Client: What is the starting design, and how does it sit?

Consultant: It is a nanobody against an MPN domain-containing protein from Bacillota, possibly just one domain of it.

Target: MASGTTCGAPCSPRAAEPVRPYGRGGPDVSAQRRLVIGRRLLQQVLEHCLEEKPLEACGILAGKQGVVTSAFATDNARRSTVLYEVDPEQQGEALRRIAERGEELLGIYHSHPKAPAVPSQSDIAQAVHYPDAIRLIVSLDGPTEVGAFRIADGRVEEVPLQVLERLGGDFCDLRGWRG

Starting binder: QVQLVESGGGLVQPGGSLRLSCAASGSNFEYRSMGWYRQAPGKQRELVAHITSGGKANYADSVKGRFTISRDNAKNTVYLQMNSLKPEDTAVYYCNEEFRIWTPSGSYLGSFYGSWGQGTQVTVSS

Backbone model:
């Protein structure tokens, strides 16, 4: 237990998201999925991204109903400044822990050391493998920006991102982990 | 990437003074808020003093009146003048930037920190 944070939790029953009736043209909050993350957890994600610079960092976000409750830092299997691939063994371990905690895969994060916080062409092409996962992109090129995106059928839609001061979450560093 | 290097620590008797320096490289330093933090053995890192890009300073209650944070934008440097040092000031001292983050669409996400350096040790012997 290197930094004192555990990544395991019991599974809880899930509840369906409500469908809200709206008048014609009103927003459907449940259809647009907001991504919510605690400030402390996002800070830990940012620290991971800064540590890996100039390489792209990557990892996995988990929780329920758009609320991130854990993040898993992984090695970038590409070891590249412009491309990323979550290490396959560490991805498997992250998914196992997510299931043990009763969480769901919510997203995949990665950094852009020299590009803006929007998906690149390679990010869009790669998204076919997890089309429902939100992509959280941390740009370290000039002023830091963080964007969240849904990528489906080659189309990019920005997802509202909300940071809460008092929301907890567990950061689990899987870099170097081998099964 | 911004690199921050702390210096000026050392061994000093109670009641003594030290001046810490934090040199930044390769950044838009004049637009950044900067802070000094410290971590004593077995304790969490805590904010000691903070200075905005415009020069407004704030201090932890435990150091107010004894410590002064200042900045020199021409030299890309932040200073911490520490007077009337006490044994409880013994710690590793770090500087870091505090910066604001937005989404690409312009929504504000809050204030965050840069990377932590190795710090500079301050020891006040009793």
């Amino acid at each position: 237990m290197a930094s004192g944070t555990t990544c395991g939790a019991p599974c809880s029953p899930r509840a369906a998201e409500p469908v809200r009736p709206y008048g014609r043209g009103g927003p459907d909050v449940s259809a647009q999925r907001r991504l919510v993350i605690g400030r402390r957890l996002l800070q830990q994600v940012l620290e991971h991204c800064l540590e890996e610079k100039p390489l792209e960092a990557c990892g996995i976000l988990a929780g329920k109903q758009g609320v991130v409750t854990s993040a898993f830092a992984t090695d970038n299997a590409r070891r590249s400044t412009v491309l990323y691939e979550v290490d396959p063994e560490q991805q498997g371990e992250a998914l196992r822990r997510i299931a043990e905690r009763g969480e769901e895969l919510l997203g995949i994060y990665h950094s852009h050391p020299k590009a803006p916080a929007v998906p690149s062409q390679s990010d869009i092409a790669q998204a076919v493998h997890y089309p429902d996962a939100i992509r959280l992109i941390v740009s370290l090129d000039g002023p830091t920006e963080v964007g969240a995106f849904r990528i489906a059928d080659g189309r990019v839609e920005e997802v509202p991102l909300q940071v809460l001061e008092r929301l907890g979450g567990d950061f689990c560093d899987l870099r170097g982990w081998r099964g | 990437q911004v690199q921050l290097v702390e210096s000026g620590g050392g061994l000093v008797q109670p009641g003594g003074s030290l001046r810490l320096s934090c040199a930044a490289s390769g950044s838009n330093f004049e637009y950044r808020s900067m802070g000094w933090y410290r971590q004593a053995p077995g304790k969490q890192r805590e904010l000691v003093a903070h200075i905005t890009s415009g020069g407004k300073a704030n201090y932890a209650d435990s150091v107010k009146g004894r410590f002064t944070i200042s900045r020199d934008n021409a030299k890309n440097t932040v200073y911490l003048q520490m007077n009337s040092l006490k044994p409880e000031d013994t710690a590793v001292y770090y500087c870091n930037e505090e910066f604001r983050i937005w989404t690409p669409s312009g929504s504000y996400l809050g204030s965050f920190y840069g990377s932590w350096g190795q710090g500079t040790q301050v020891t006040v012997s009793s």

Numbering is sequential along each chain. All structures and binding changes here are computed predictions, not measurements.

CDR3 makes the contacts. The binder's F112 and Y113 lie against a target helix around Q43. Its F99 and I101 meet the target's T144, while its W102 pairs backbone to backbone with V146 on a target strand.

Client: The binder's F112 rests on the target's R39, L42, Q43 and L46. Does F112W hurt or help?

Consultant: Neither, by prediction, so it is not kept. Tryptophan retains those contacts and reaches the target's V163, which the binder's L109 gives up. The patch seems to accept a larger ring without rewarding it.

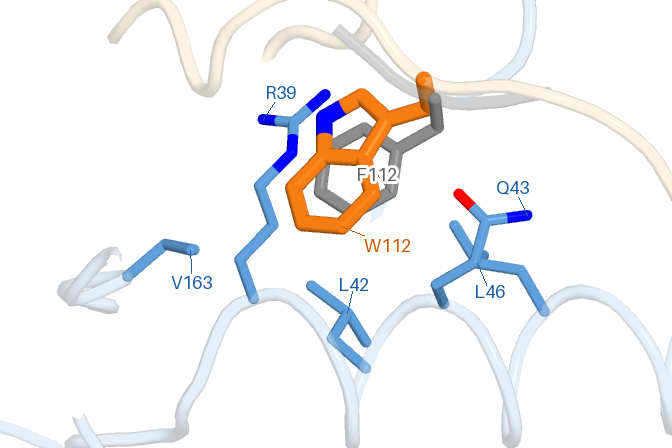
F112W beside the target's R39, L42, Q43, L46 and V163, with the old side chain gray, the new one orange and target residues blue. Only one of the repeated predictions is pictured each time, with dashes for its possible hydrogen bonds; a bond that most other predictions lack is treated as absent in the text.

Client: The binder's S105 hydrogen-bonds to the target's E158. Does S105D reduce predicted binding?

Consultant: Yes, predicted binding falls sharply, and the candidate has no reliable placement. Aspartate probably replaces a hydrogen-bond donor with a charge that repels E158.

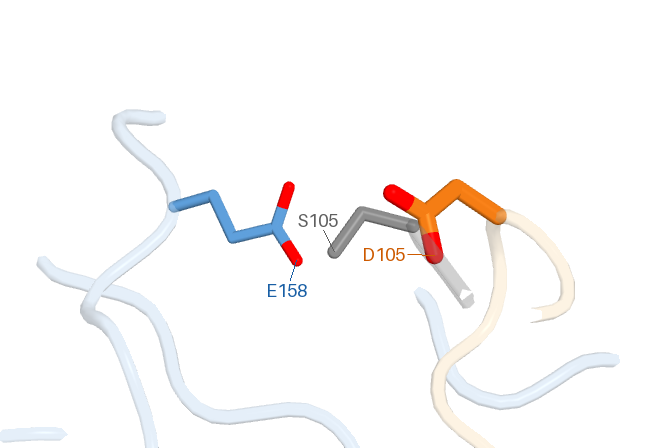
S105D with the target's E158.

Client: The binder's S33 has no stable contact, while I101 touches the target's L46, T144, E145 and V146. Is S33N+I101V predicted to bind less well than the start?

Consultant: No, much better binding is predicted, and this becomes the running best. N33 makes no stable contact either, and V101 keeps T144 and V146. The binder's N28 now bonds to the target's K53 backbone, and its R32 and F99 reach L50, although S105 and L109 lose contacts. The smaller valine may let CDR1 settle against the helix, but neither edit can be credited alone.

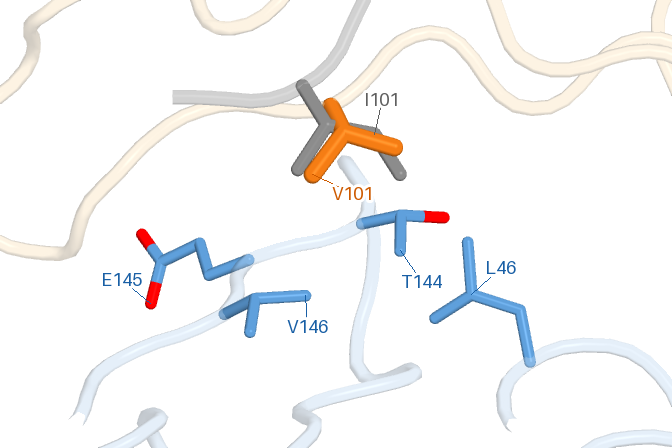
I101V with the target's L46, T144, E145 and V146.

Client: The binder's F112 now also touches the target's V163. Say whether F112L hurts or helps.

Consultant: Neither, as modelled, and phenylalanine stays. Leucine holds R39, L42 and Q43 but lets go of L46 and V163. With tryptophan also tolerated, a sizeable hydrophobic group seems sufficient.

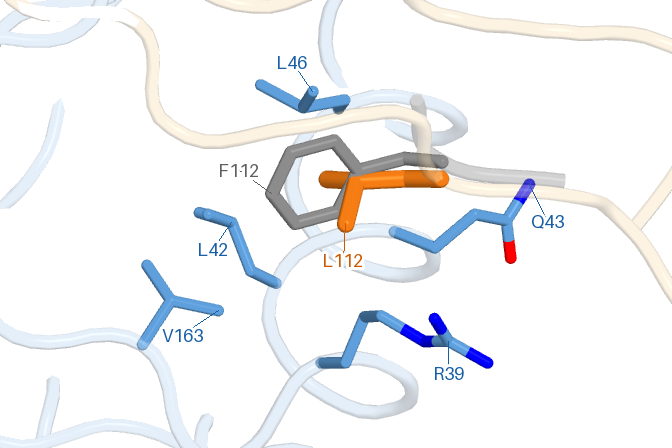
F112L with the target's R39, L42, Q43, L46 and V163.

Client: The binder's L109 only grazes the target's R39, V146 and L161. Does L109R reduce modelled binding?

Consultant: Yes, the predicted drop is large. Arginine finds no lasting partner, and the binder's Q1 and N28 lose hydrogen bonds to the target's E51 and K53. A positive charge may fit poorly among hydrophobic residues and near R39.

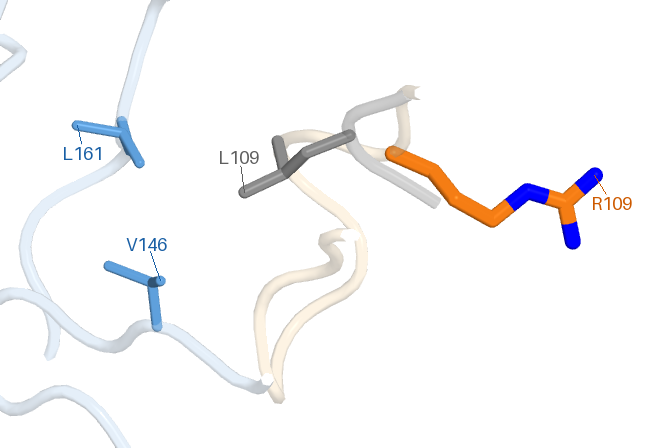
L109R with the target's V146 and L161.

Client: The binder's Y31 lies against the target's K53. Is Y31A expected to bind less well?

Consultant: Yes, far weaker binding is expected. Alanine loses that contact, and the binder's N28 and R32 lose their holds on the target's E51 and L50. The ring probably braces CDR1 against lysine's long carbon chain.

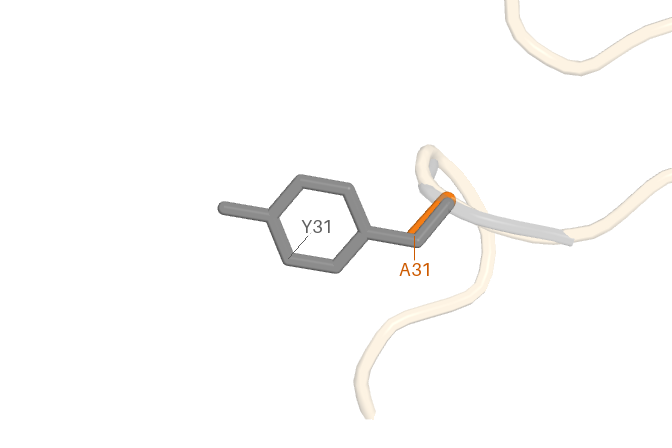
Y31A, with the old binder overlaid on the new pose and no target residue near enough to draw.

Client: The binder's N58, in CDR2, has no regular contact with the target. Does N58E hurt or help?

Consultant: It helps predicted binding and joins S33N+I101V in the running best. E58 also stays off the target, though the binder's Y31 gains the target's L50. The contacts do not explain how the edit brings this about.

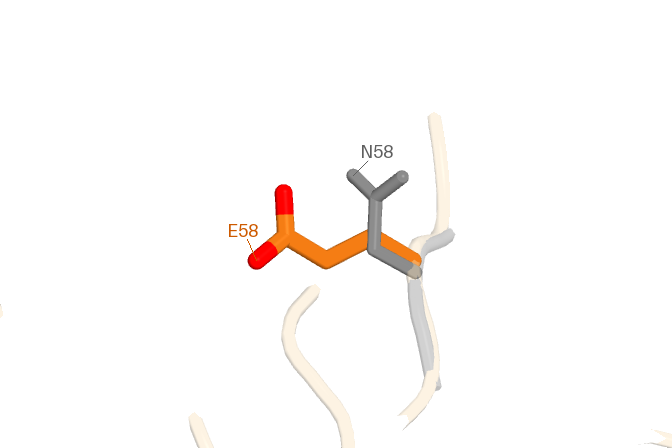
N58E, with no target residue near enough to draw.

Client: The binder's F99 sits on the target's L46 and L50. Does F99M reduce predicted binding?

Consultant: Yes, it is predicted to bind less well. Methionine keeps both leucines and adds T144, but the binder's Q1, N28 and Y31 each lose a contact around the helix end. A flexible chain may hold the binder less precisely than a flat ring.

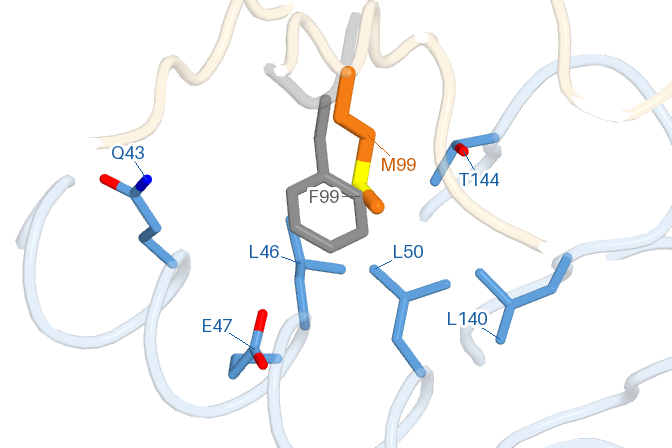
F99M among the target's Q43, L46, E47, L50, L140 and T144.

Client: At that same phenylalanine, is F99Y expected to bind less well than the running best?

Consultant: Yes, much weaker binding is predicted. Tyrosine keeps the target's L50 but loses L46, and the binder's Y31 and R32 come off L50. The added hydroxyl probably suits this hydrophobic spot poorly.

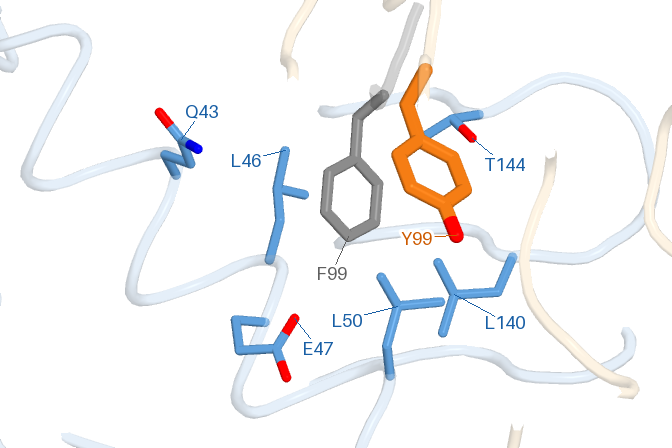
F99Y among the target's Q43, L46, E47, L50, L140 and T144.

Client: The binder's Y31 touches the target's L50 and K53, and S105 now just brushes E158. Say whether Y31K+S105I hurts or helps.

Consultant: It hurts predicted binding badly. I105 rests on E158, but K31 finds no partner, the pose moves, and the binder's N28 loses bonds to L50 and E51. Losing the ring could be enough, as Y31A suggests, though the edits are not separated.

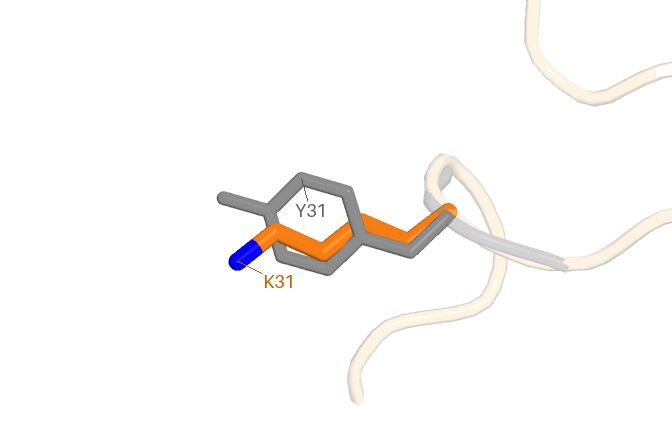
Y31K, with the old binder overlaid on the new pose and no target residue near enough to draw.

Client: The binder's V101 nestles against the target's T144 and V146. Does V101E reduce computed binding?

Consultant: Yes, steeply in the prediction, with no dependable pose. Glutamate would likely bury a charge against hydrophobic surface, right beside the binder's backbone pairing at W102.

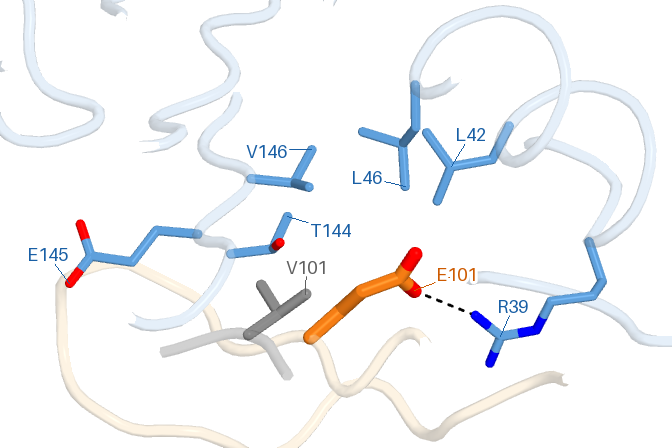
V101E with the target's R39, L42, L46, T144, E145 and V146.

Client: The binder's F99 covers the target's L46 and L50, and the S111 backbone bonds to R39. Would F99V+S111W be expected to bind less well?

Consultant: Yes, far poorer binding is expected. W111 keeps the backbone bond, but V99 loses both leucines and the binder shifts. Valine may be too short, which fits the other edits at 99, although tryptophan could contribute.

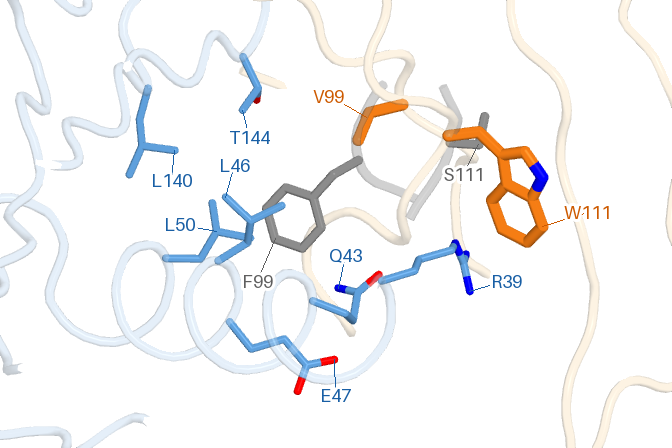
F99V+S111W with target residues including R39, Q43, L46 and L50.

Client: The binder's E30 has no stable target contact. Does E30R hurt or help?

Consultant: Neither, in the prediction, so E30 stays. Arginine makes no stable contact either, which probably explains why reversing the charge matters so little.

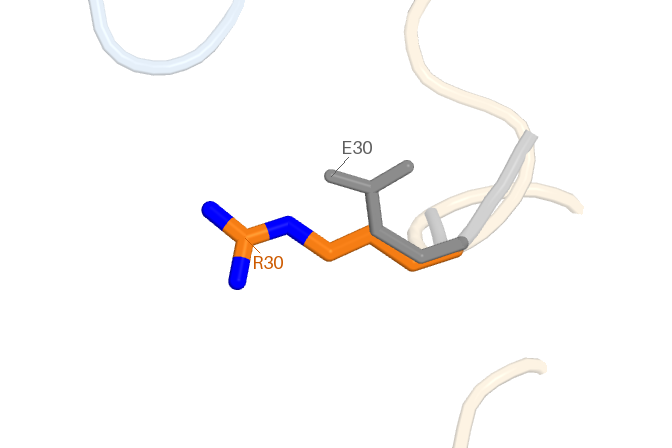
E30R, with no target residue near enough to draw.

Client: The binder's Y31 leans on the target's L50 and K53, while G114 skims Q43. Does Y31D+G114L reduce predicted binding?

Consultant: Yes, the modelled loss is large. D31 hardly reaches K53, despite their opposite charges. L114 meets the target's E47, and the binder's R32 loses its salt bridge to that residue. Either edit could be responsible.

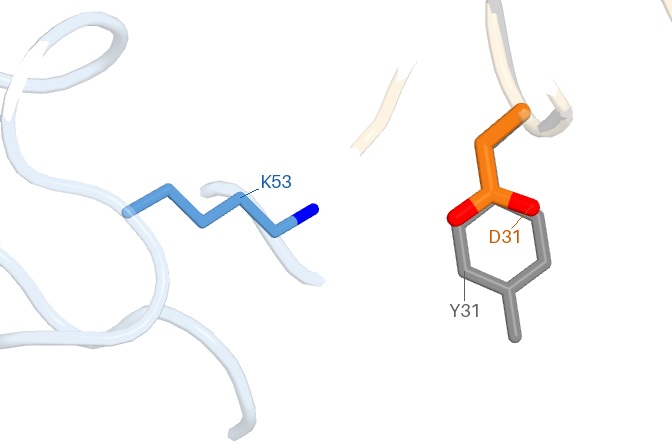
Y31D near the target's K53, with the old binder overlaid on the new pose.

Client: The binder's V101 contacts the target's T144 and V146, and T103 lightly touches V146 and E158. Is V101N+T103F predicted to bind less well than the running best?

Consultant: Yes, much weaker binding is predicted, and no trustworthy pose emerges. As with V101E, a polar group at 101 may be the trouble, but the bulk of F103 cannot be ruled out.

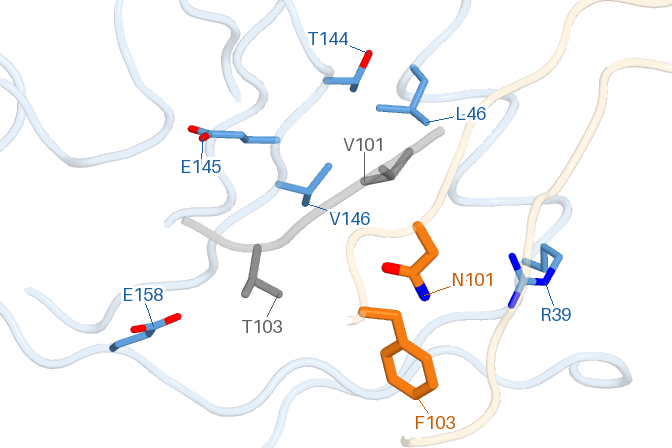
V101N+T103F overlaid on the earlier design's pose, with target residues including T144, V146 and E158.

Client: The binder's N28 hydrogen-bonds to the backbone of the target's L50, E51 and K53, and G114 grazes Q43. Say whether N28S+G114N hurts or helps.

Consultant: It hurts greatly, by prediction. S28 loses those bonds, N114 scarcely touches L50, and the binder moves, pulling Y31 off the target. Serine is probably too short to replace the amide's bonding at the helix end, though the effect of losing glycine is not separated.

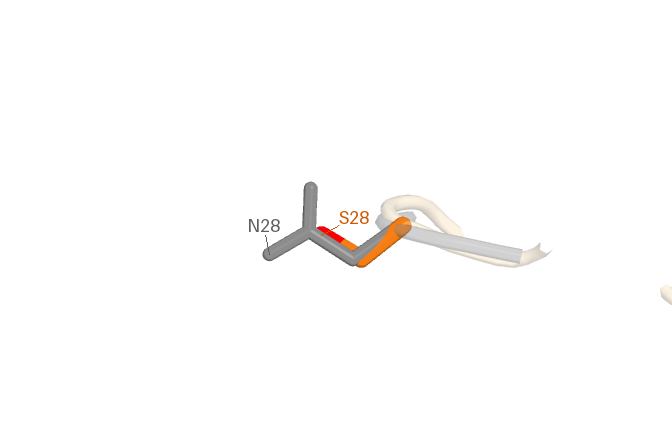
N28S, with the old binder overlaid on the new pose and no target residue near enough to draw.

Client: Which design is best overall?

Consultant: S33N+N58E+I101V, which has a confidently modelled interface and is predicted to bind far better than the start.

Final binder: QVQLVESGGGLVQPGGSLRLSCAASGSNFEYRNMGWYRQAPGKQRELVAHITSGGKAEYADSVKGRFTISRDNAKNTVYLQMNSLKPEDTAVYYCNEEFRVWTPSGSYLGSFYGSWGQGTQVTVSS

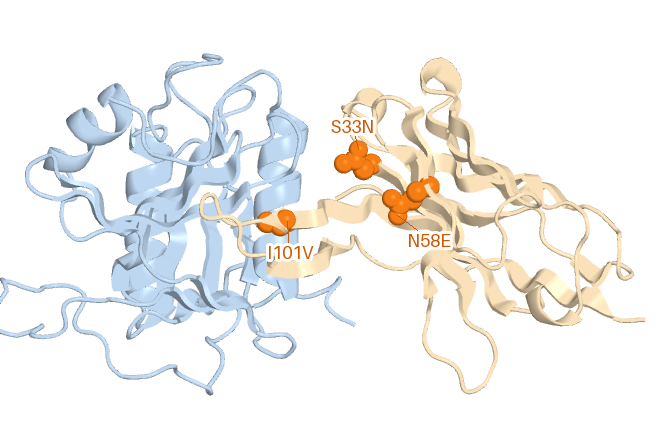
The whole final complex, with the target pale blue, the binder pale orange and side chains changed from the start as orange spheres.

Client: What does this target want from a binder?

Consultant: The predictions favor a grip on both the helix and the nearby strand. On the helix side, they favor phenylalanine at binder position 99 over the target's L46 and L50, and tyrosine at 31 against L50 and K53. The binder's N28 bonds to backbone at the helix end and R32 pairs with the target's E47, though neither is changed alone.

On the strand side, they favor a compact hydrophobic residue at binder position 101, beside W102's backbone bonds to the target's T144 and V146. Position 112 accepts leucine, phenylalanine or tryptophan. N33 and E58 belong to the favored design without touching the target steadily.

The predictions argue against acids at binder positions 101 and 105, arginine at 109, losing the ring at 31, and even close substitutes at 99.